# Mutational analysis of a minibinder against a PilT domain protein

The starting design was a 91-residue minibinder that laid two helices against a PilT domain protein from Methanomicrobia.

Target sequence: MILLDTSCLIDFFRGSPEAYSCIKGRSYAVTAISCHEILAGVKRTKAKREEEFFRDFFKEVIVLEYTIEAAEESSSVSASLAALGKPVNALDILIAGTAISEGIRDIHISQFKGSGLKNCIHF

Starting binder sequence: ASRAEKIAKQQQRQMIKFAVKKLQLLLEMIKSIAVKIPKYKKKKKGGGGSKGDGKDKEKVEEDIKLLEERQRQVEETYSRQLEILIMILRE

This is the structural model for those sequences.
């Protein structure tokens, strides 16, 4: 199973062959954090038909919740990145922690670049 | 088939479904923009004697440019998404 970050999901629906290559033939999940990012974006632009499209999509795909276990993992990630002096978007840290808490090893998060990372984070 | 393989197959069918839905959405956007552009160009010509300030004409011209750029972007996205769907279906 692969976890898709927000940008990978958006890129797939923009026709990116690279995003498709990541998903091809694999089971996948997204996080509720990515749902927030996408829905907030389409609501800001008042793109009603795009909002309906993504709402329907999120009803049918595996959407991982942000749990206390995810918070434990994402807080560890946050502390480790701070120790390395790496500025990473806070929402991407929450996505990473969610994936780790679910035991997902194959994670595509753009800020943790890139295509070679199998686990969420190497510290 | 393992549980993981069944989930992957179901998600691939879902991906085909939503690729088709995305193409339908993009086609609706293309049609909507195609209707709007002539209407804006008609406003520009028909409003030539208007007593609106010069910003009304500049705004209409800017809106036409934005619509034409959006049209190009949506058409490109449609073509790319169609290629993705074709690749999925050949599998």
């Amino acid at each position: 199973m692969i976890l898709l970050d927000t940008s990978c999901l958006i890129d797939f629906f923009r026709g990116s062959p690279e995003a498709y290559s990541c998903i091809k033939g694999r089971s996948y999940a997204v996080t509720a954090i990515s749902c927030h990012e996408i829905l907030a974006g389409v609501k800001r632009t008042k793109a009603k038909r795009e909002e309906e499209f993504f709402r329907d999509f999120f009803k049918e795909v595996i959407v991982l919740e942000y749990t206390i276990e995810a918070a434990e993992e994402s807080s560890s990630v946050s502390a480790s990145l701070a120790a390395l002096g790496k500025p990473v978007n806070a929402l991407d840290i929450l996505i990473a922690g969610t994936a780790i808490s679910e035991g997902i090893r194959d994670i595509h998060i753009s800020q943790f670049k890139g295509s070679g990372l199998k686990n969420c984070i190497h510290f | 088939a393992s549980r993981a393989e069944k989930i992957a197959k179901q998600q691939q069918r879902q991906m085909i479904k939503f690729a088709v839905k995305k193409l339908q959405l993009l086609l609706e956007m293309i049609k909507s923009i195609a209707v709007k552009i002539p209407k804006y160009k008609k406003k520009k010509k028909g409003g030539g004697g208007s007593k609106g300030d010069g910003k009304d004409k500049e705004k209409v011209e800017e809106d036409i440019k934005l619509l034409e750029e959006r049209q190009r972007q949506v058409e490109e996205t449609y073509s790319r998404q169609l290629e993705i769907l074709i690749m999925i279906l050949r599998e």

The binder's first helix ran from the target's Ser27 and Tyr28, across an aromatic patch containing Phe12, Phe13, Phe53 and Phe57, to Arg49, forming salt bridges along the edges. Its second helix covered the target's Phe12 to Tyr20, and its terminal Glu91 reached the target's Lys24.

All structures were computed, and every verdict on binding came from a prediction of the interface rather than a measurement. Each variant was built from and compared with the parent sequence, meaning the most favorable design up to that point. Headings refer to binder residues.

## Lysine in place of Leu25

Lysine in place of Leu25 was predicted to be strongly deleterious. The leucine had rested against the target's Arg49, Glu50 and Phe53, whereas lysine only grazed Arg49. A positive charge probably fitted poorly beside that arginine, and the aromatic ring lost a nonpolar partner.

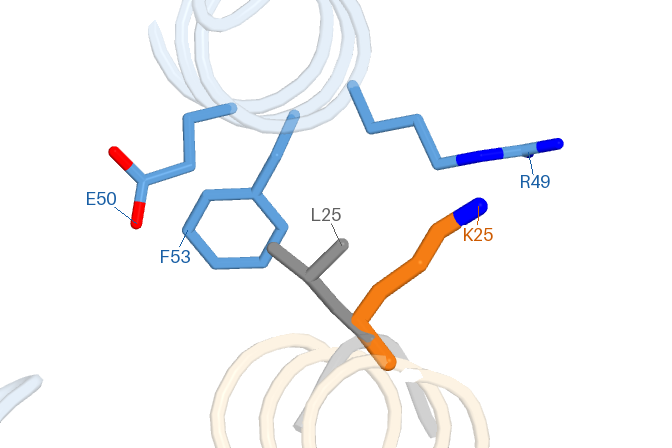
Lysine (orange) in place of the binder's Leu25 (gray), with the target's Arg49, Glu50 and Phe53 in blue. These views use one predicted model apiece and draw its polar contacts as dashes; the text counts only contacts that most of the models share.

## Phenylalanine in place of Leu25

Phenylalanine at the same position was predicted to impair binding severely. It retained the target's Arg49 and Glu50 but, like lysine, lost Phe53. Hydrophobicity alone thus seemed insufficient, perhaps because a rigid ring could not settle where the branched leucine had.

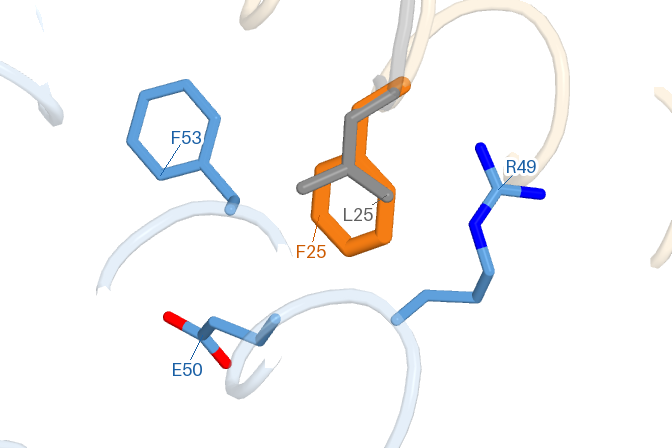
Phenylalanine in place of Leu25, beside the target's Arg49, Glu50 and Phe53.

## Glutamine in place of Met15

Glutamine in place of Met15 was predicted to be highly damaging. Methionine had lain among the target's Phe12, Ile23 and Tyr28. Glutamine lost Ile23, while the binder's Phe18 and Gln81 lost the target's Phe13, and a main-chain hydrogen bond from the binder's Gln11 disappeared. The likely cost was placing a polar amide in a largely nonpolar site.

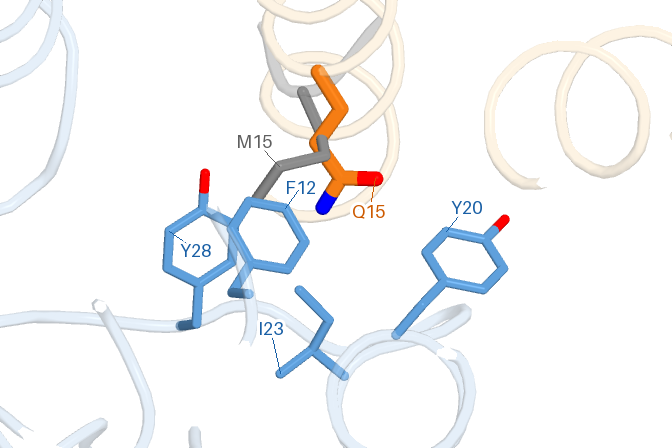
Glutamine in place of Met15, among the target's Phe12, Tyr20, Ile23 and Tyr28.

## Tryptophan in place of Phe18

The variant with tryptophan in place of Phe18 was predicted to be neutral and was not retained. Both rings contacted the target's Phe13, Phe53, Asp56, Phe57 and Glu60. Tryptophan added a hydrogen bond to Glu60, while the binder's Gln14 lost its bond to that residue's backbone. The site apparently had room for a larger aromatic group without rewarding it.

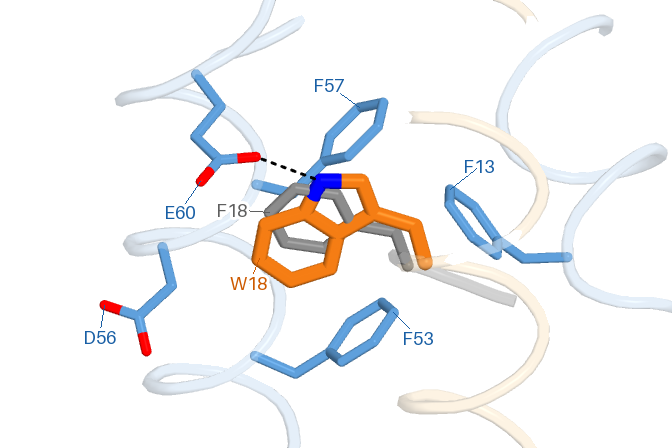
Tryptophan in place of Phe18, with the target's Phe13, Phe53, Asp56, Phe57 and Glu60.

## Tryptophan in place of Ala19, valine in place of Lys22 and glutamine in place of Glu91

Together, tryptophan at position 19, valine at 22 and glutamine at 91 were predicted to be severely deleterious. The binder could no longer be placed reliably. In the parent, Ala19 had lain close to the target's Phe13, Lys22 had contacted Phe13 and Phe53 and paired with Glu50, and Glu91 had engaged Tyr20 and Lys24. Crowding or the removal of charges could have been responsible, but no mutation could be singled out.

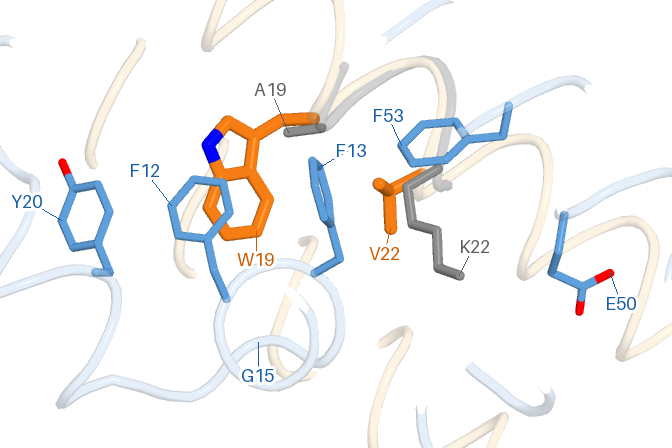
Valine in place of Lys22 and tryptophan in place of Ala19, near the target's Phe12, Phe13, Glu50 and Phe53.

## Proline in place of Lys22

A large impairment of binding was predicted for proline in place of Lys22. Again, no trustworthy arrangement of the complex emerged. Proline lacked both the long chain that had lain against the target's Phe13 and Phe53 and the charge that had met Glu50. Having no backbone amide hydrogen, it probably also disrupted the first helix.

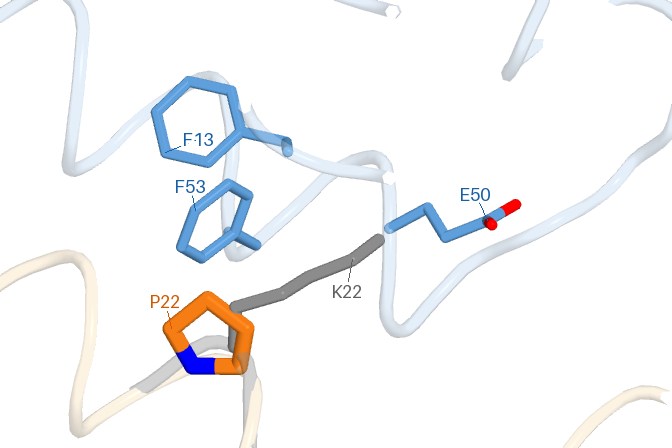
Proline in place of Lys22, near the target's Phe13, Glu50 and Phe53.

## Arginine in place of Gln11

Arginine in place of Gln11 was predicted to be very damaging. Glutamine had contacted the target's Ser27 and Tyr28, donating or accepting hydrogen bonds to Tyr28 through both its side chain and its main chain. Arginine merely brushed the target's Ile62, and the binder's Met15 and Gln81 also lost contacts. The compact amide appeared to provide an anchor that the longer, charged group could not reproduce.

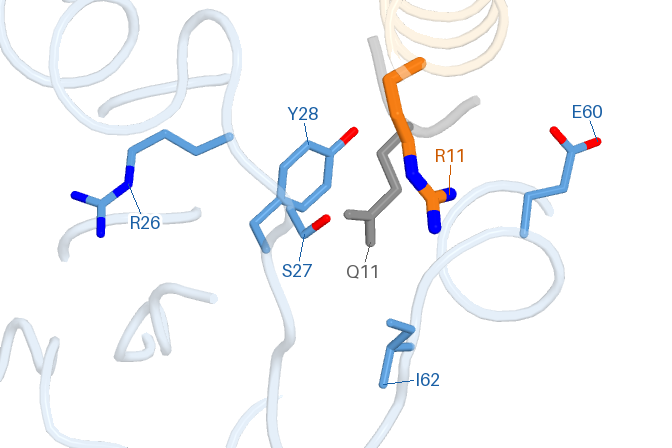
Arginine in place of Gln11, with the target's Ser27, Tyr28 and Ile62.

## Valine in place of Met15, and tyrosine in place of Lys21 and Glu28

Valine at position 15, combined with tyrosines at 21 and 28, was predicted to impair binding. Valine kept the target's Phe12 and Tyr28 but lost Ile23. At position 21, a salt bridge to the target's Asp56 became a hydrogen bond, and at position 28, a salt bridge to Arg49 became simple packing. Weaker charge pairing was a possible cause, although this variant could not separate the mutations.

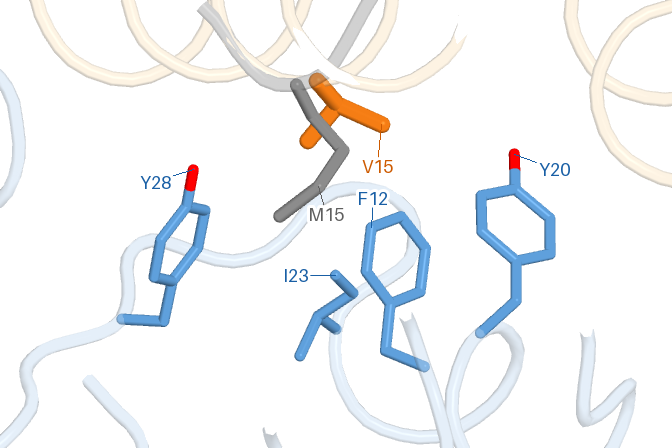
Valine in place of Met15 in the triple variant, with the target's Phe12, Tyr20, Ile23 and Tyr28.

## Valine in place of Met15

On its own, valine in place of Met15 was predicted to be tolerated, and the parent sequence was kept. Valine contacted the target's Phe12 and Tyr28 and exchanged Ile23 for Tyr20. Because glutamine had also lost Ile23, nonpolar character seemed more important than that particular contact. The preceding decline therefore probably involved one or both tyrosines, alone or in combination with valine.

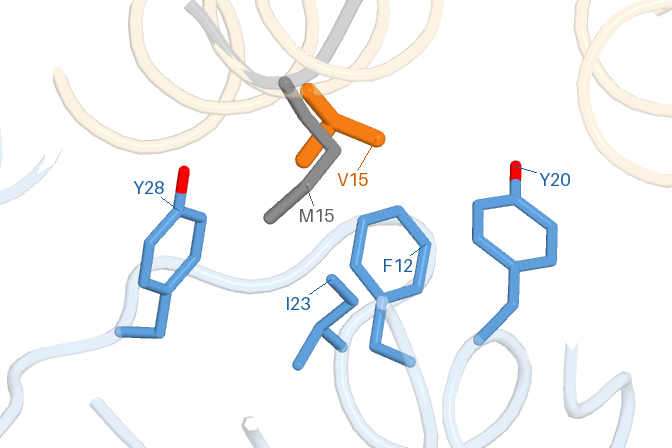
Valine alone in place of Met15, with the target's Phe12, Tyr20, Ile23 and Tyr28.

## Aspartate in place of Glu91

Aspartate in place of Glu91 was predicted to improve binding, and this variant became the parent sequence. The shorter acid preserved the hydrogen bond to the target's Tyr20 and the salt bridge with Lys24. Elsewhere, the binder's Gln14 gained a hydrogen bond to the target's Tyr28, while its Met15 lost Ile23 and its Ile84 lost Tyr20. These contacts did not clearly explain the gain.

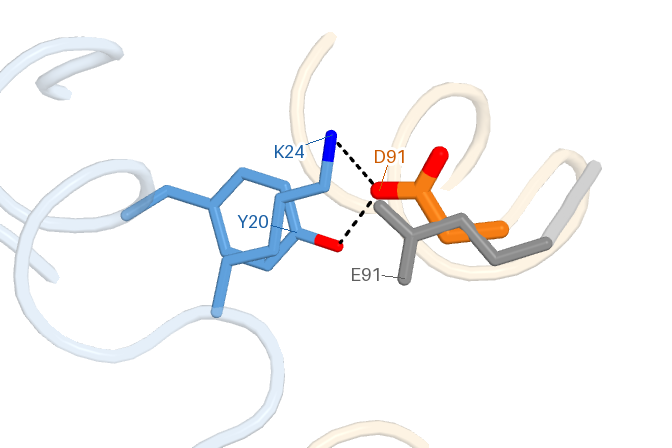
Aspartate in place of Glu91, beside the target's Tyr20 and Lys24.

## Leucine in place of Ile84

Leucine in place of Ile84 was predicted to be neutral and was not carried forward. Both isomers contacted the target's Phe12 and Gly15, but leucine reached Tyr20 instead of Pro17. The different branching seemed to trade one nonpolar contact for another.

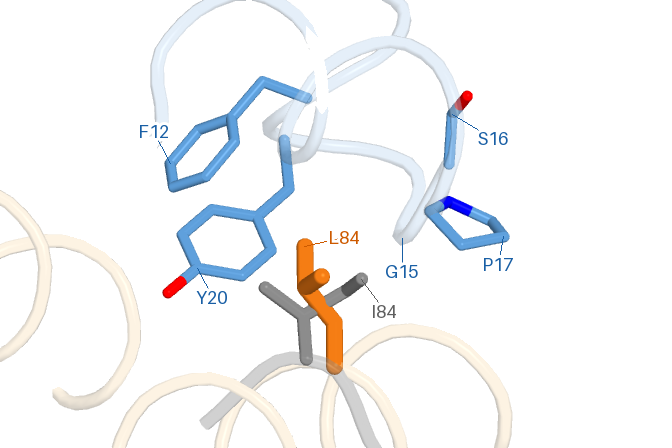
Leucine in place of Ile84, with the target's Phe12, Gly15, Pro17 and Tyr20.

## Threonine in place of Ile88

With threonine in place of Ile88, predicted binding was essentially unchanged, so isoleucine remained. Either side chain lay against the target's Tyr20, suggesting that a smaller, partly polar residue could suffice. The binder's Lys21 also lost its salt bridge with the target's Asp56, which argued against that pair being essential.

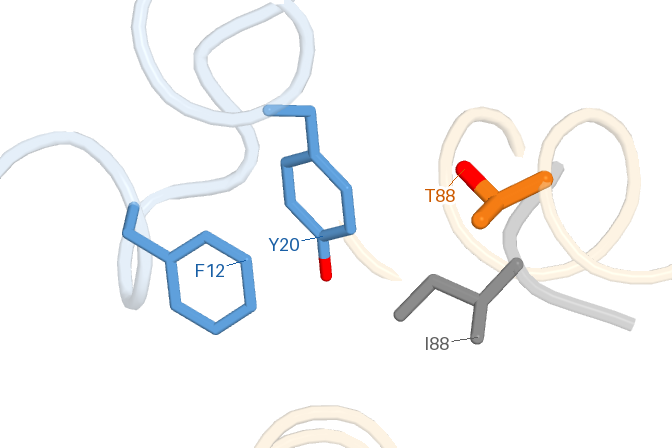
Threonine in place of Ile88, near the target's Phe12 and Tyr20.

## Methionine in place of Gln81

Methionine in place of Gln81 was predicted to be beneficial and joined Asp91 in the parent sequence. Glutamine had touched the target's Phe13 and hydrogen-bonded to the backbone of Gly15. Methionine gave up that bond but contacted both Phe12 and Phe13. Covering these rings with a flexible, nonpolar chain was apparently worth more than the polar interaction.

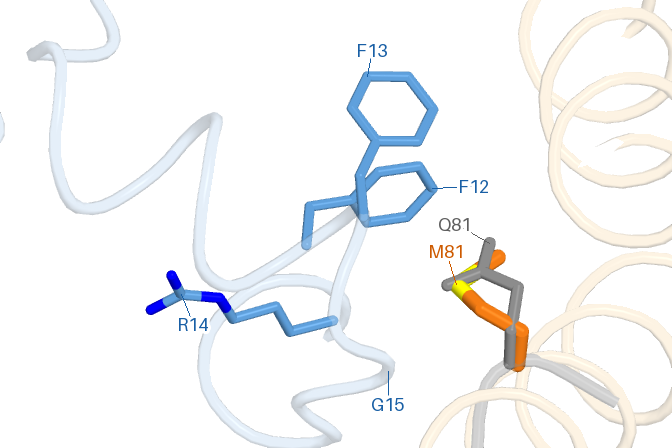
Methionine in place of Gln81, with the target's Phe12, Phe13, Arg14 and Gly15.

## Leucine in place of Gln14

Leucine in place of Gln14 was predicted to be tolerated but offered no advantage, leaving the parent unchanged. It maintained contact with the target's Glu60 and Val61 while surrendering hydrogen bonds to Tyr28 and the Glu60 backbone. Unlike the amide at binder position 11, this one appeared dispensable.

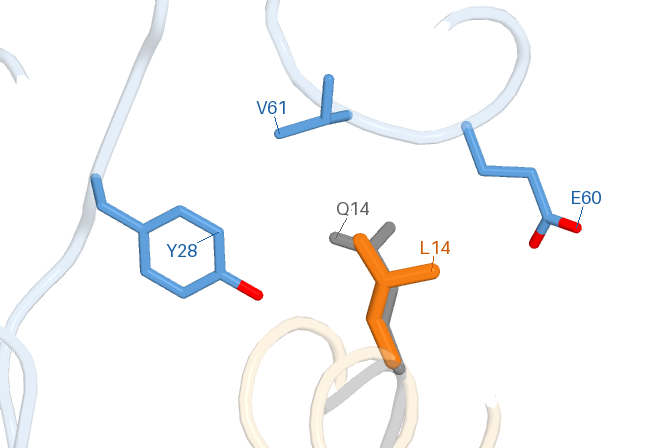
Leucine in place of Gln14, near the target's Tyr28, Glu60 and Val61.

## Leucine in place of Ile7, valine in place of Ala8 and leucine in place of Ile84

Leucines at positions 7 and 84, together with valine at 8, were predicted to be advantageous, and all three entered the parent sequence. Leu7 kept the target's Ser27 and added Ile62. Where alanine had only skimmed the surface, Val8 settled against the target's Gly25, Arg26 and Ser27. Leu84 again exchanged the target's Pro17 for Tyr20. Since that mutation had been neutral in an earlier parent, fuller packing by the first helix was a plausible explanation, but the individual contributions were unresolved.

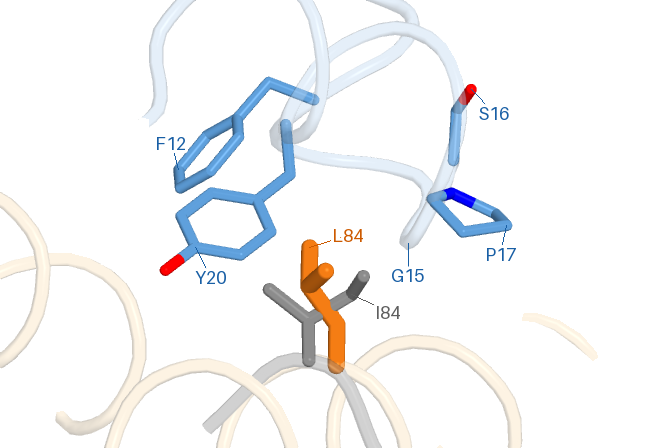
Leucine in place of Ile84 in the triple variant, with the target's Phe12, Gly15, Pro17 and Tyr20.

## Arginine in place of Asp63

Reversing a charge with arginine in place of Asp63 was predicted to be neutral, and the mutation was not adopted. Neither residue made lasting contact with the target, consistent with a position on the second helix outside the interface.

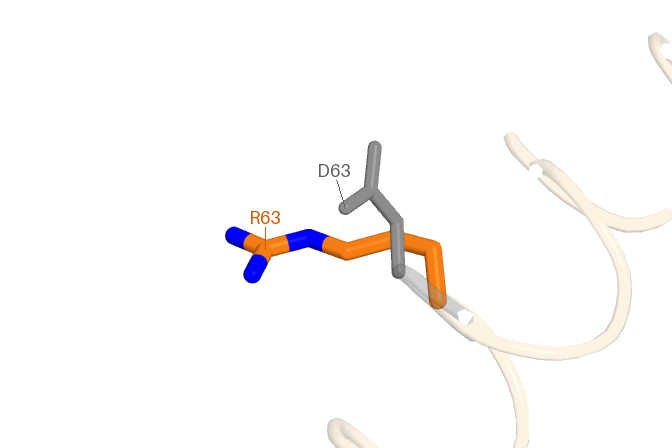
Arginine in place of Asp63, with no target residue near enough to be shown.

## Leucine in place of Met15, threonine in place of Asp53 and methionine in place of Arg70

The combination of leucine at position 15, threonine at 53 and methionine at 70 was predicted to be tolerated without displacing the parent. Leu15 retained the target's Phe12, Tyr20 and Tyr28 but lost Ile23, again suggesting that different nonpolar chains could fill this site. Binder positions 53, in a loop, and 70, on the second helix, stayed clear of the target before and after mutation.

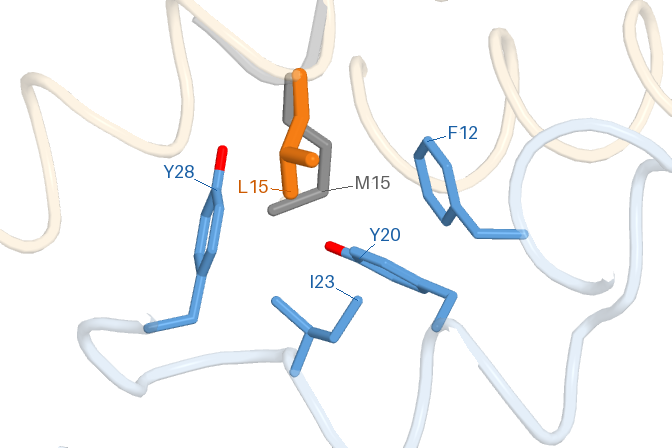
Leucine in place of Met15, among the target's Phe12, Tyr20, Ile23 and Tyr28.

## Valine in place of Leu25, glutamate in place of Ser32 and aspartate in place of Thr77

Valine at position 25, glutamate at 32 and aspartate at 77 were jointly predicted to be neutral and were not retained. Val25 lost the target's Glu50 but kept Arg49 and Phe53, the latter being the contact that lysine and phenylalanine had both forfeited. Glu32, at a previously unengaged position, took over the salt bridge to the target's Arg49 from the binder's Glu28. Asp77 had only slight contact with the target's Arg14, against which threonine had rested. Gains and losses may have offset one another.

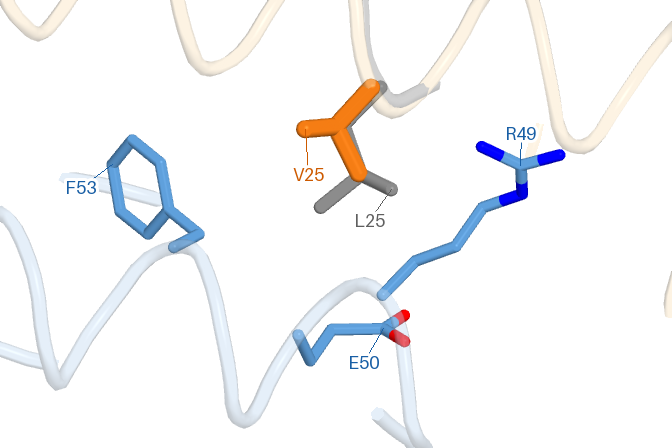
Valine in place of Leu25, beside the target's Arg49, Glu50 and Phe53.

## The final design and the preferences of the target

The best design carried Leu7, Val8, Met81, Leu84 and Asp91. Its interface was modelled with confidence, and its predicted binding was greatly improved over that of the starting design.

Final binder sequence: ASRAEKLVKQQQRQMIKFAVKKLQLLLEMIKSIAVKIPKYKKKKKGGGGSKGDGKDKEKVEEDIKLLEERQRQVEETYSRMLELLIMILRD

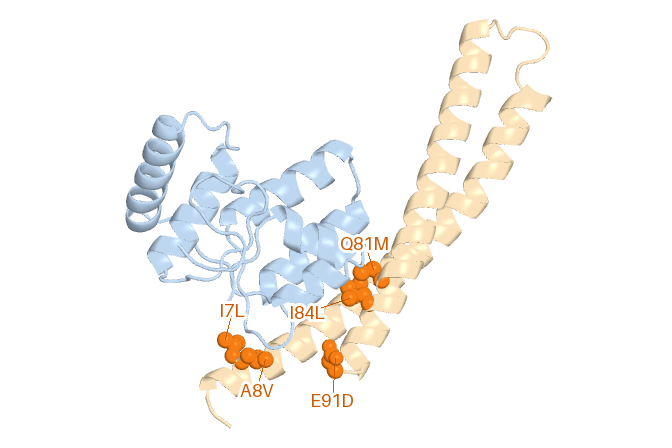
The final complex, with the target in pale blue, the binder in pale orange and side chains that differ from the start as orange spheres.

The predictions favored nonpolar coverage of the target's aromatic surface. On the binder's first helix, this meant methionine, valine or leucine at position 15, phenylalanine or tryptophan at 18, and a branched aliphatic residue at 25 that reached the target's Phe53. On the second helix, methionine was favored at 81, against the target's Phe13, with leucine or isoleucine at 84. Leucine at 7 and valine at 8, tested only within a combination, extended the packing around the target's Ser27.

The favored polar features were glutamine at binder position 11, bonded to the target's Tyr28, and aspartate at 91, beside the target's Tyr20 and Lys24. Lysine remained the safest choice at 22, although its salt bridge was absent from the final model. Positions 14 and 88 were more permissive.

The predictions disfavored arginine at 11, a polar amide at 15, proline at 22, and lysine or phenylalanine at 25. They also advised caution with the combination of tyrosines at 21 and 28, and with the grouped changes at 19, 22 and 91.